The binder covered a surface of Cyclin T1 made up of parts of two helices and their neighboring loops, where exposed hydrophobic side chains lay among charged and polar ones. All structures and binding outcomes described here came from computation rather than measurement.

Target sequence: MEGERKNNNKRWYFTREQLENSPSRRFGVDSDKELSYRQQAANLLQDMGQRLNVSQLTINTAIVYMHRFYMIQSFTQFHRYSMAPAALFLAAKVEEQPKKLEHVIKVAHTCLHPQESLPDTRSEAYLQQVQDLVILESIILQTLGFELTIDHPHTHVVKCTQLVRDCTMSQTGKGTESQLL

Starting minibinder, 72 residues: MKKKTYKEIIELTRKFLNSTGSKLSPSNVRSGLALMSKGVDEETFEENLRKEVKDPEELEEAKKLYRFVYSQ

The binder's first helix lay against the target's Leu90, Lys93 to Glu96, and Phe146 to Thr149. Its second helix met the target's Val134 to Gln142 and also reached Phe146. Each mutant was built on, and compared with, the best design so far. Throughout, swapped residues belong to the binder and their contact partners to the target.

The first mutant was Tyr6→Asp/Ile10→Met. Tyr6 had rested on the target's Leu90, Lys93 and Val94, with a backbone hydrogen bond to Glu96, and Ile10 on Leu148. With both swaps in place, predicted binding was far weaker, and no reliable bound arrangement emerged. A short, charged aspartate probably suited the greasy site poorly, although the methionine may have contributed.

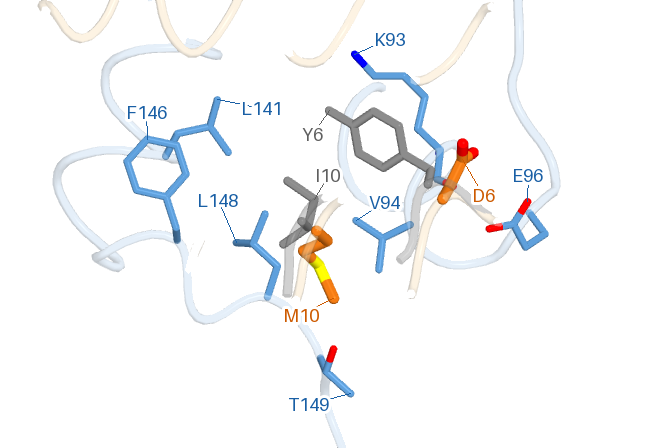
Tyr6→Asp/Ile10→Met, overlaid on the earlier design's pose near Lys93, Val94 and Leu148, with old side chains in gray, new ones in orange and target residues in blue. Dashes in these pictures mark polar contacts in a single prediction; a bond that most other predictions lack is treated as absent in the text.

Arg14→His replaced a first-helix residue that lay against Phe146 and Glu147, formed a salt bridge with the latter, and sat near the target's like-charged Arg11. Predicted affinity fell. Histidine still touched Phe146 and Glu147, but was perhaps too small to cover them well enough to offset the lost charge pair.

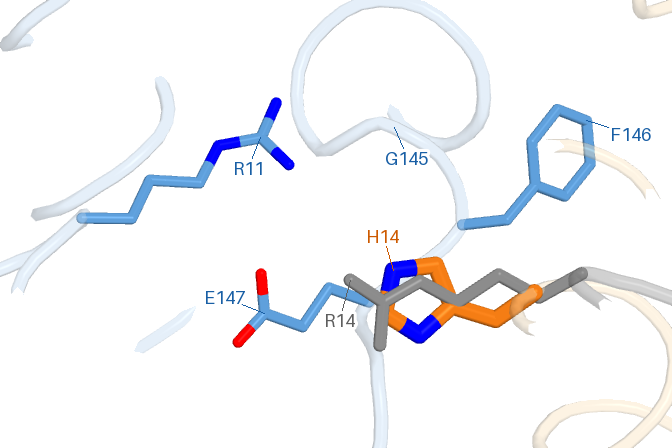
Arg14→His beside the target's Arg11, Phe146 and Glu147.

Pro26→Ala altered a second-helix residue that touched Gln142. Bearing this swap, the binder was predicted to bind more strongly, and the mutant became the best design so far. Alanine contacted Ser138 as well as Gln142, so a small side chain may have let the helix settle closer.

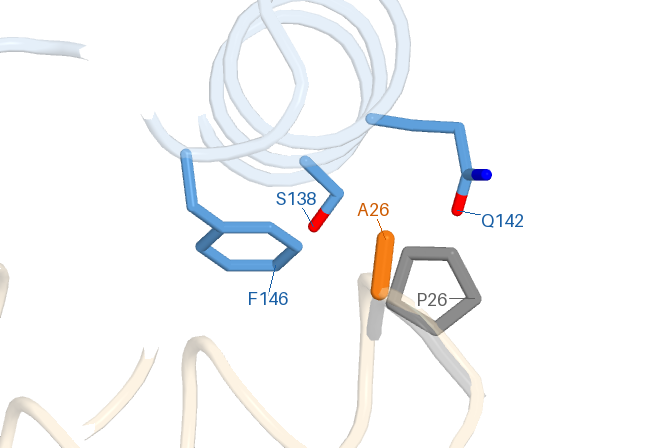
Pro26→Ala with the target's Ser138, Gln142 and Phe146.

In Arg14→Glu/Ala26→Glu, acids replaced an arginine lying on Phe146 and Glu147 and the alanine against Ser138 and Gln142. The pair appeared highly unfavorable to modelled binding. Glu14 stood close to the target's Glu147, a likely source of repulsion, while Glu26 only grazed Ser138. The binder's Lys7 and Arg30 also lost their salt bridges to Glu95 and Glu137, suggesting a shifted interface for which neither swap could be singled out.

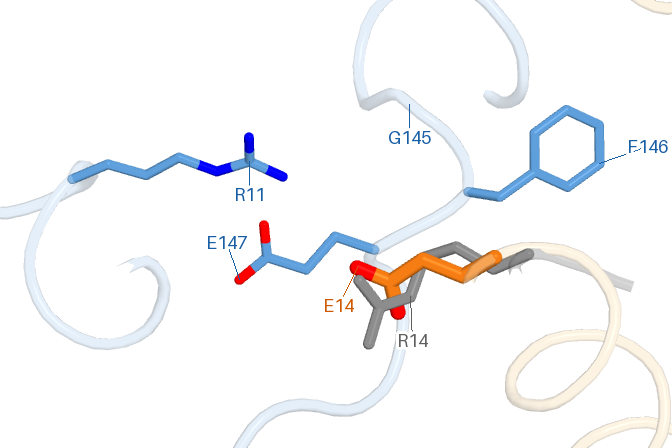
Arg14→Glu near the target's Arg11, Phe146 and Glu147.

Glu11→Gln/Leu33→Phe changed a first-helix residue hydrogen-bonded to Thr149 and a second-helix residue that just brushed Leu141 and Phe146. The computed result was a large step back. Gln11 kept the hydrogen bond, Phe33 pressed against both hydrophobic residues, and the binder's Arg14 paired with Glu147 again, though near the target's Arg11. These contacts did not explain the loss.

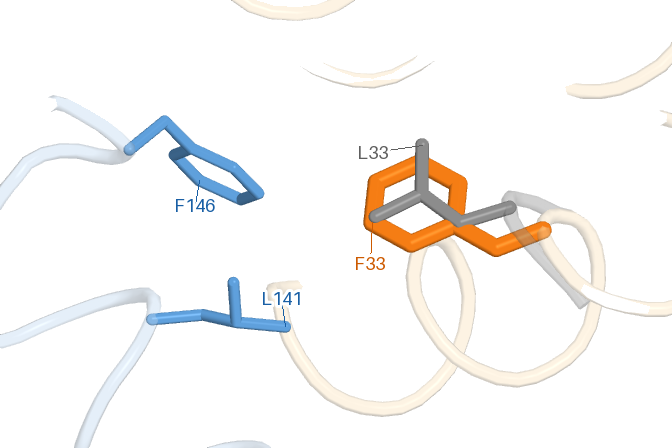
Leu33→Phe against the target's Leu141 and Phe146.

Arg30→Glu reversed the charge of a second-helix residue that lay across Val134, Glu137 and Leu141 and formed a salt bridge with Glu137. With this swap, predicted binding was much weaker. Glutamate hydrogen-bonded to Ser138 and still touched Leu141, but left Val134 and Glu137. The acidic Glu137 probably favored a positive partner, for which the new hydrogen bond was a poor substitute.

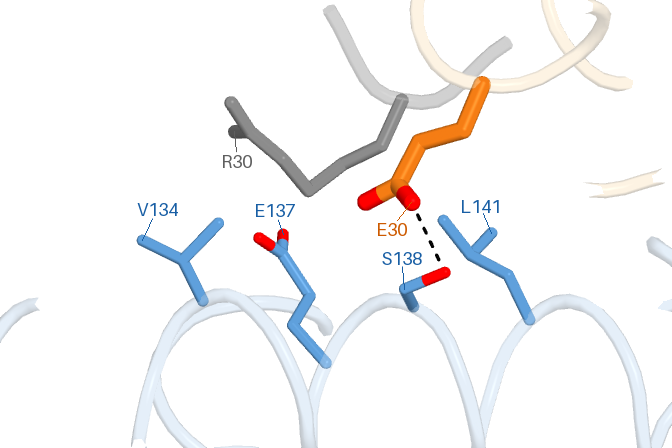
Arg30→Glu among the target's Val134, Glu137, Ser138 and Leu141.

The next mutant was Lys7→Glu/Glu11→Asp. Lys7 had formed a salt bridge with Glu95 and a backbone hydrogen bond to Glu96, and had touched Val94 and Thr149; Glu11 had hydrogen-bonded to Thr149. Computed affinity dropped sharply, and the binder could not be placed with confidence. An acid facing Glu95 was a plausible cause, although the shortening at position 11 was not tested separately.

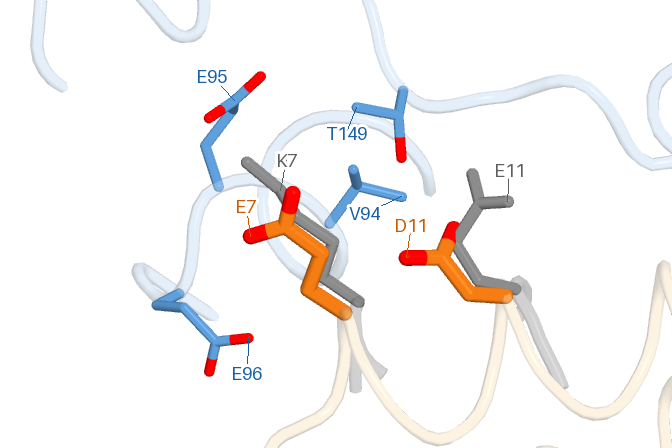
Lys7→Glu/Glu11→Asp, overlaid on the earlier design's pose near the target's Val94, Glu95, Glu96 and Thr149.

Lys7→Arg/Ser27→Ile combined another change to the partner of Glu95 with one at a second-helix serine that scarcely reached Ser138. This mutant was expected to bind more strongly, and both swaps were carried forward. Arg7 kept the salt bridge and the Thr149 contact, though not the contacts with Val94 and Glu96, while Ile27 nestled against Val134 and Ser138. Added hydrophobic packing could account for the gain, but so could the arginine.

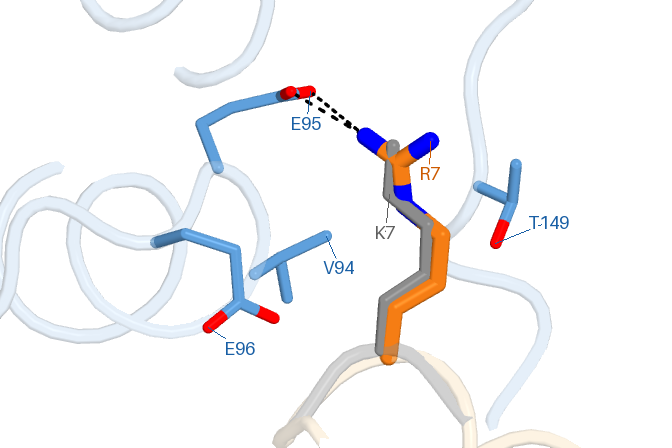
Lys7→Arg beside the target's Val94, Glu95, Glu96 and Thr149.

Arg14→Tyr returned to the arginine on Phe146, which in this design was paired with Glu147 and close to the target's Arg11. The swap seemed inconsequential for predicted binding and was not kept. Tyrosine lay on Phe146 and Glu147 without a salt bridge, and minor contacts shifted elsewhere. The charge pair was therefore probably dispensable when a ring larger than histidine's covered the patch.

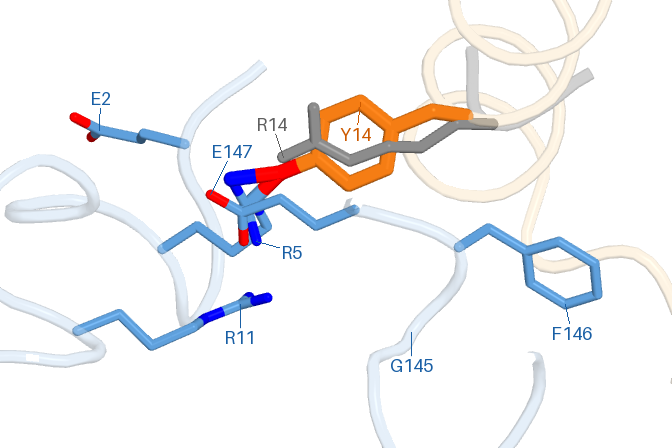
Arg14→Tyr near the target's Arg11, Phe146 and Glu147.

Arg7→Val removed the side chain that paired with Glu95 and touched Thr149. The prediction was a regression from the best design so far. Valine contacted only Val94, and this small hydrophobic contact apparently could not replace the reach and charge of arginine.

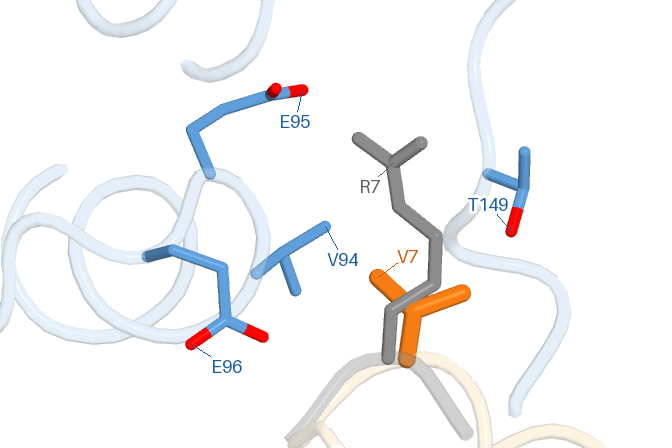
Arg7→Val with the target's Val94, Glu95, Glu96 and Thr149.

Ile10→Val/Ala34→Asp trimmed the residue on Leu148 and added a charge at a second-helix position that had no consistent target contact. With these swaps in place, modelled binding was stronger, and the mutant became the best design so far. Val10 retained Leu148, and Asp34 formed a salt bridge with Lys93. That bridge was the more evident explanation, particularly as Lys93 lay near the binder's positive Arg30, but the swaps were not separated.

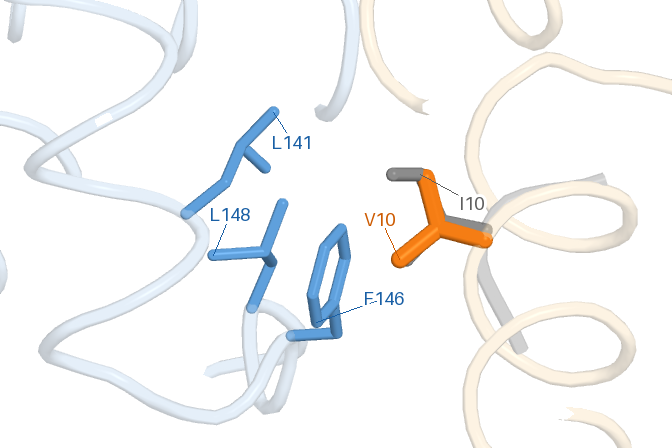
Ile10→Val near the target's Leu141, Phe146 and Leu148.

Glu11→Arg/Ile27→Phe replaced the hydrogen-bond partner of Thr149 and the isoleucine on Val134 and Ser138. Predicted affinity stayed about where it was, and neither swap was kept. The binder's Arg11 made no lasting contact, whereas Phe27 extended its packing to Ile135. The binder's Asp34 also came near the like-charged Glu137, while its Arg30 was no longer close to Lys93. The changes were either minor or offset one another.

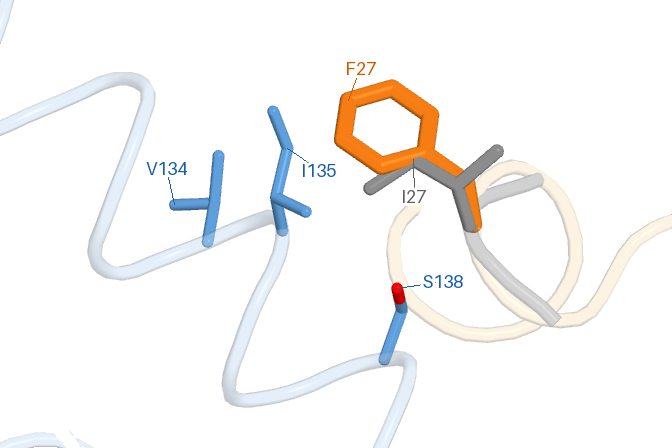
Ile27→Phe against the target's Val134, Ile135 and Ser138.

Tyr6→Trp enlarged the ring that sat on Leu90, Lys93 and Val94. The resulting binder was predicted to bind less strongly. Tryptophan kept those contacts and the backbone hydrogen bond to Glu96, and also reached Leu148. The contacts offered no clear reason for the decline, though the bulkier ring may have fitted less comfortably.

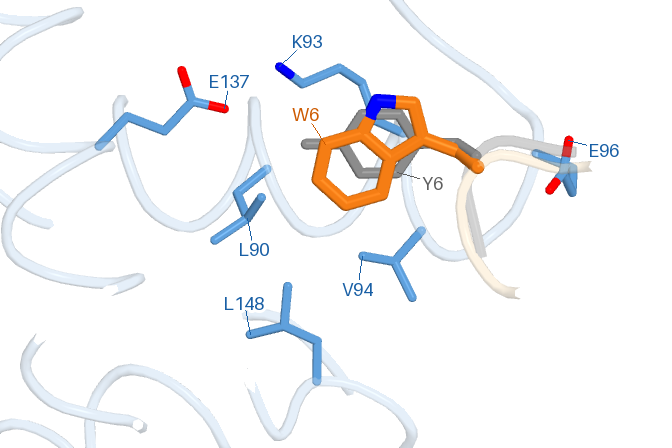
Tyr6→Trp among the target's Leu90, Lys93, Val94, Glu96 and Leu148.

Arg30→Met placed a long, neutral side chain where arginine had paired with Glu137, lain on Val134 and Leu141, and approached Lys93. This appeared unfavorable to computed binding. Methionine touched Glu137, Ser138 and Leu141 but lost Val134 and the salt bridge. Together with the larger drop for glutamate, this suggested that the position favored positive charge, even with Lys93 nearby.

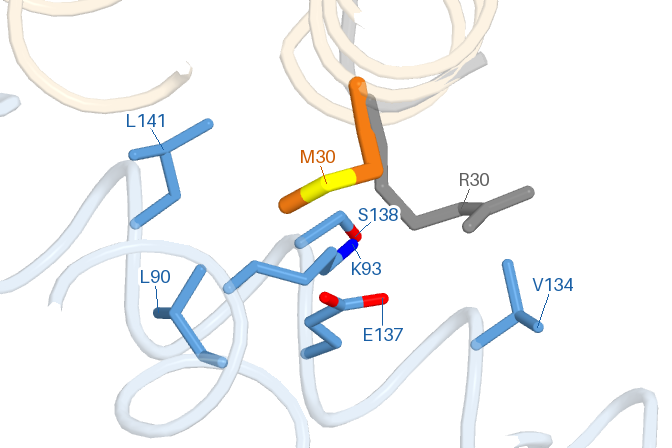
Arg30→Met near the target's Lys93, Val134, Glu137, Ser138 and Leu141.

Thr5→Ser/Glu11→Arg shortened the loop residue resting on Glu96, just before the first helix, and again replaced the partner of Thr149. The prediction showed essentially no change, and the swaps were not adopted. Ser5 only skimmed Glu96, and the binder's Arg11 again found no stable partner. Both original contacts were probably peripheral.

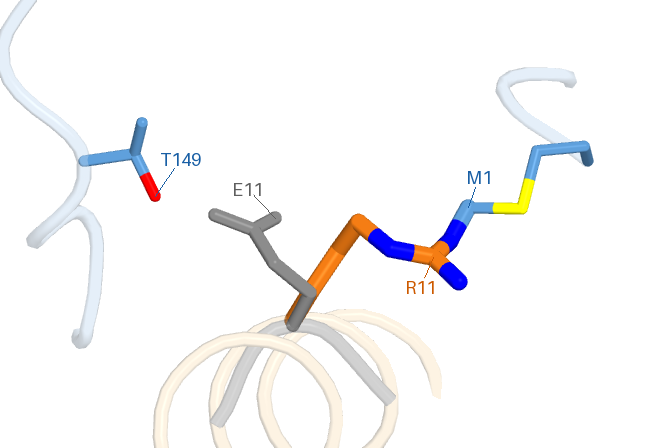
Glu11→Arg near the target's Met1 and Thr149.

Tyr6→Arg/Arg7→His altered both the ring on Leu90, Lys93 and Val94 and the neighboring partner of Glu95. With these swaps, predicted binding was far weaker, and no dependable complex was obtained. Arginine would have brought positive charge toward Lys93, and the shorter, mostly neutral histidine was unlikely to sustain the salt bridge; either could have been responsible.

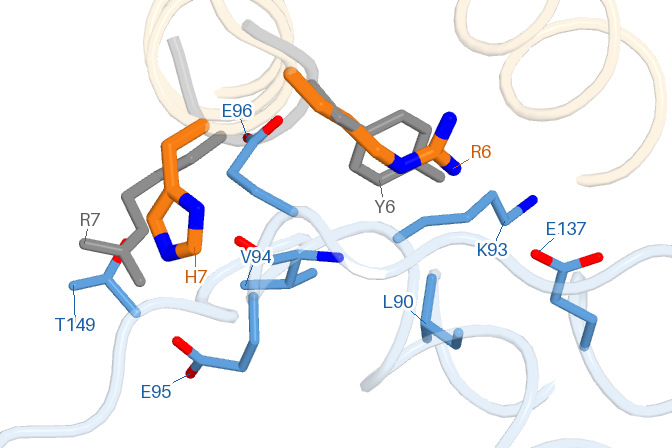
Tyr6→Arg/Arg7→His, overlaid on the earlier design's pose near the target's Leu90, Lys93, Val94 and Glu95.

The best design overall carried Lys7→Arg/Ile10→Val/Pro26→Ala/Ser27→Ile/Ala34→Asp. Its interface was modelled with confidence, and it was predicted to bind far better than the starting design.

Final sequence: MKKKTYREIVELTRKFLNSTGSKLSAINVRSGLDLMSKGVDEETFEENLRKEVKDPEELEEAKKLYRFVYSQ

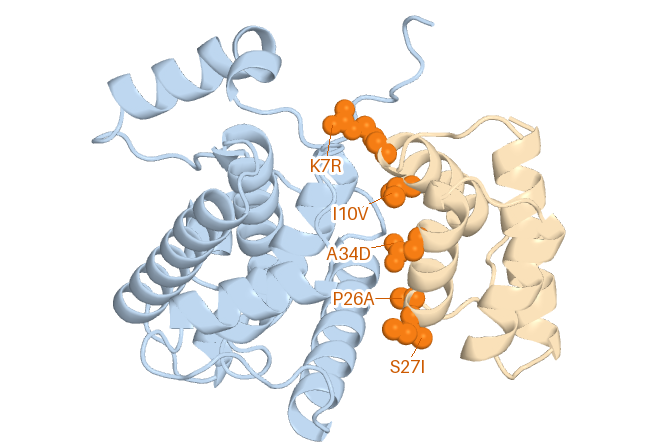
The whole final complex, with the target in pale blue, the binder in pale orange and side chains that differ from the start as orange spheres.

Overall, the predictions favored hydrophobic packing flanked by matched charges. On the binder's first helix, they favored tyrosine at position 6 against the target's Leu90, Lys93 and Val94, a long positive side chain at 7 for Glu95, and a branched hydrophobic one at 10 for Leu148. Arginine or tyrosine served at 14 over the target's Phe146, which the binder's Leu17 and Val29 also touched. On the second helix, they favored alanine at 26 and arginine at 30 for Glu137. A hydrophobic residue at 27 against Val134 and aspartate at 34 for Lys93 also featured, though each was introduced alongside another swap. Positions 5 and 11 appeared more tolerant.

The predictions argued against tryptophan at 6, histidine at 14, and removing the positive charge at 7 or 30. From paired swaps only, they also disfavored charged residues at 6, acids at 7, 14 or 26, and phenylalanine at 33. Larger side chains that touched more of this surface did not reliably improve predicted binding.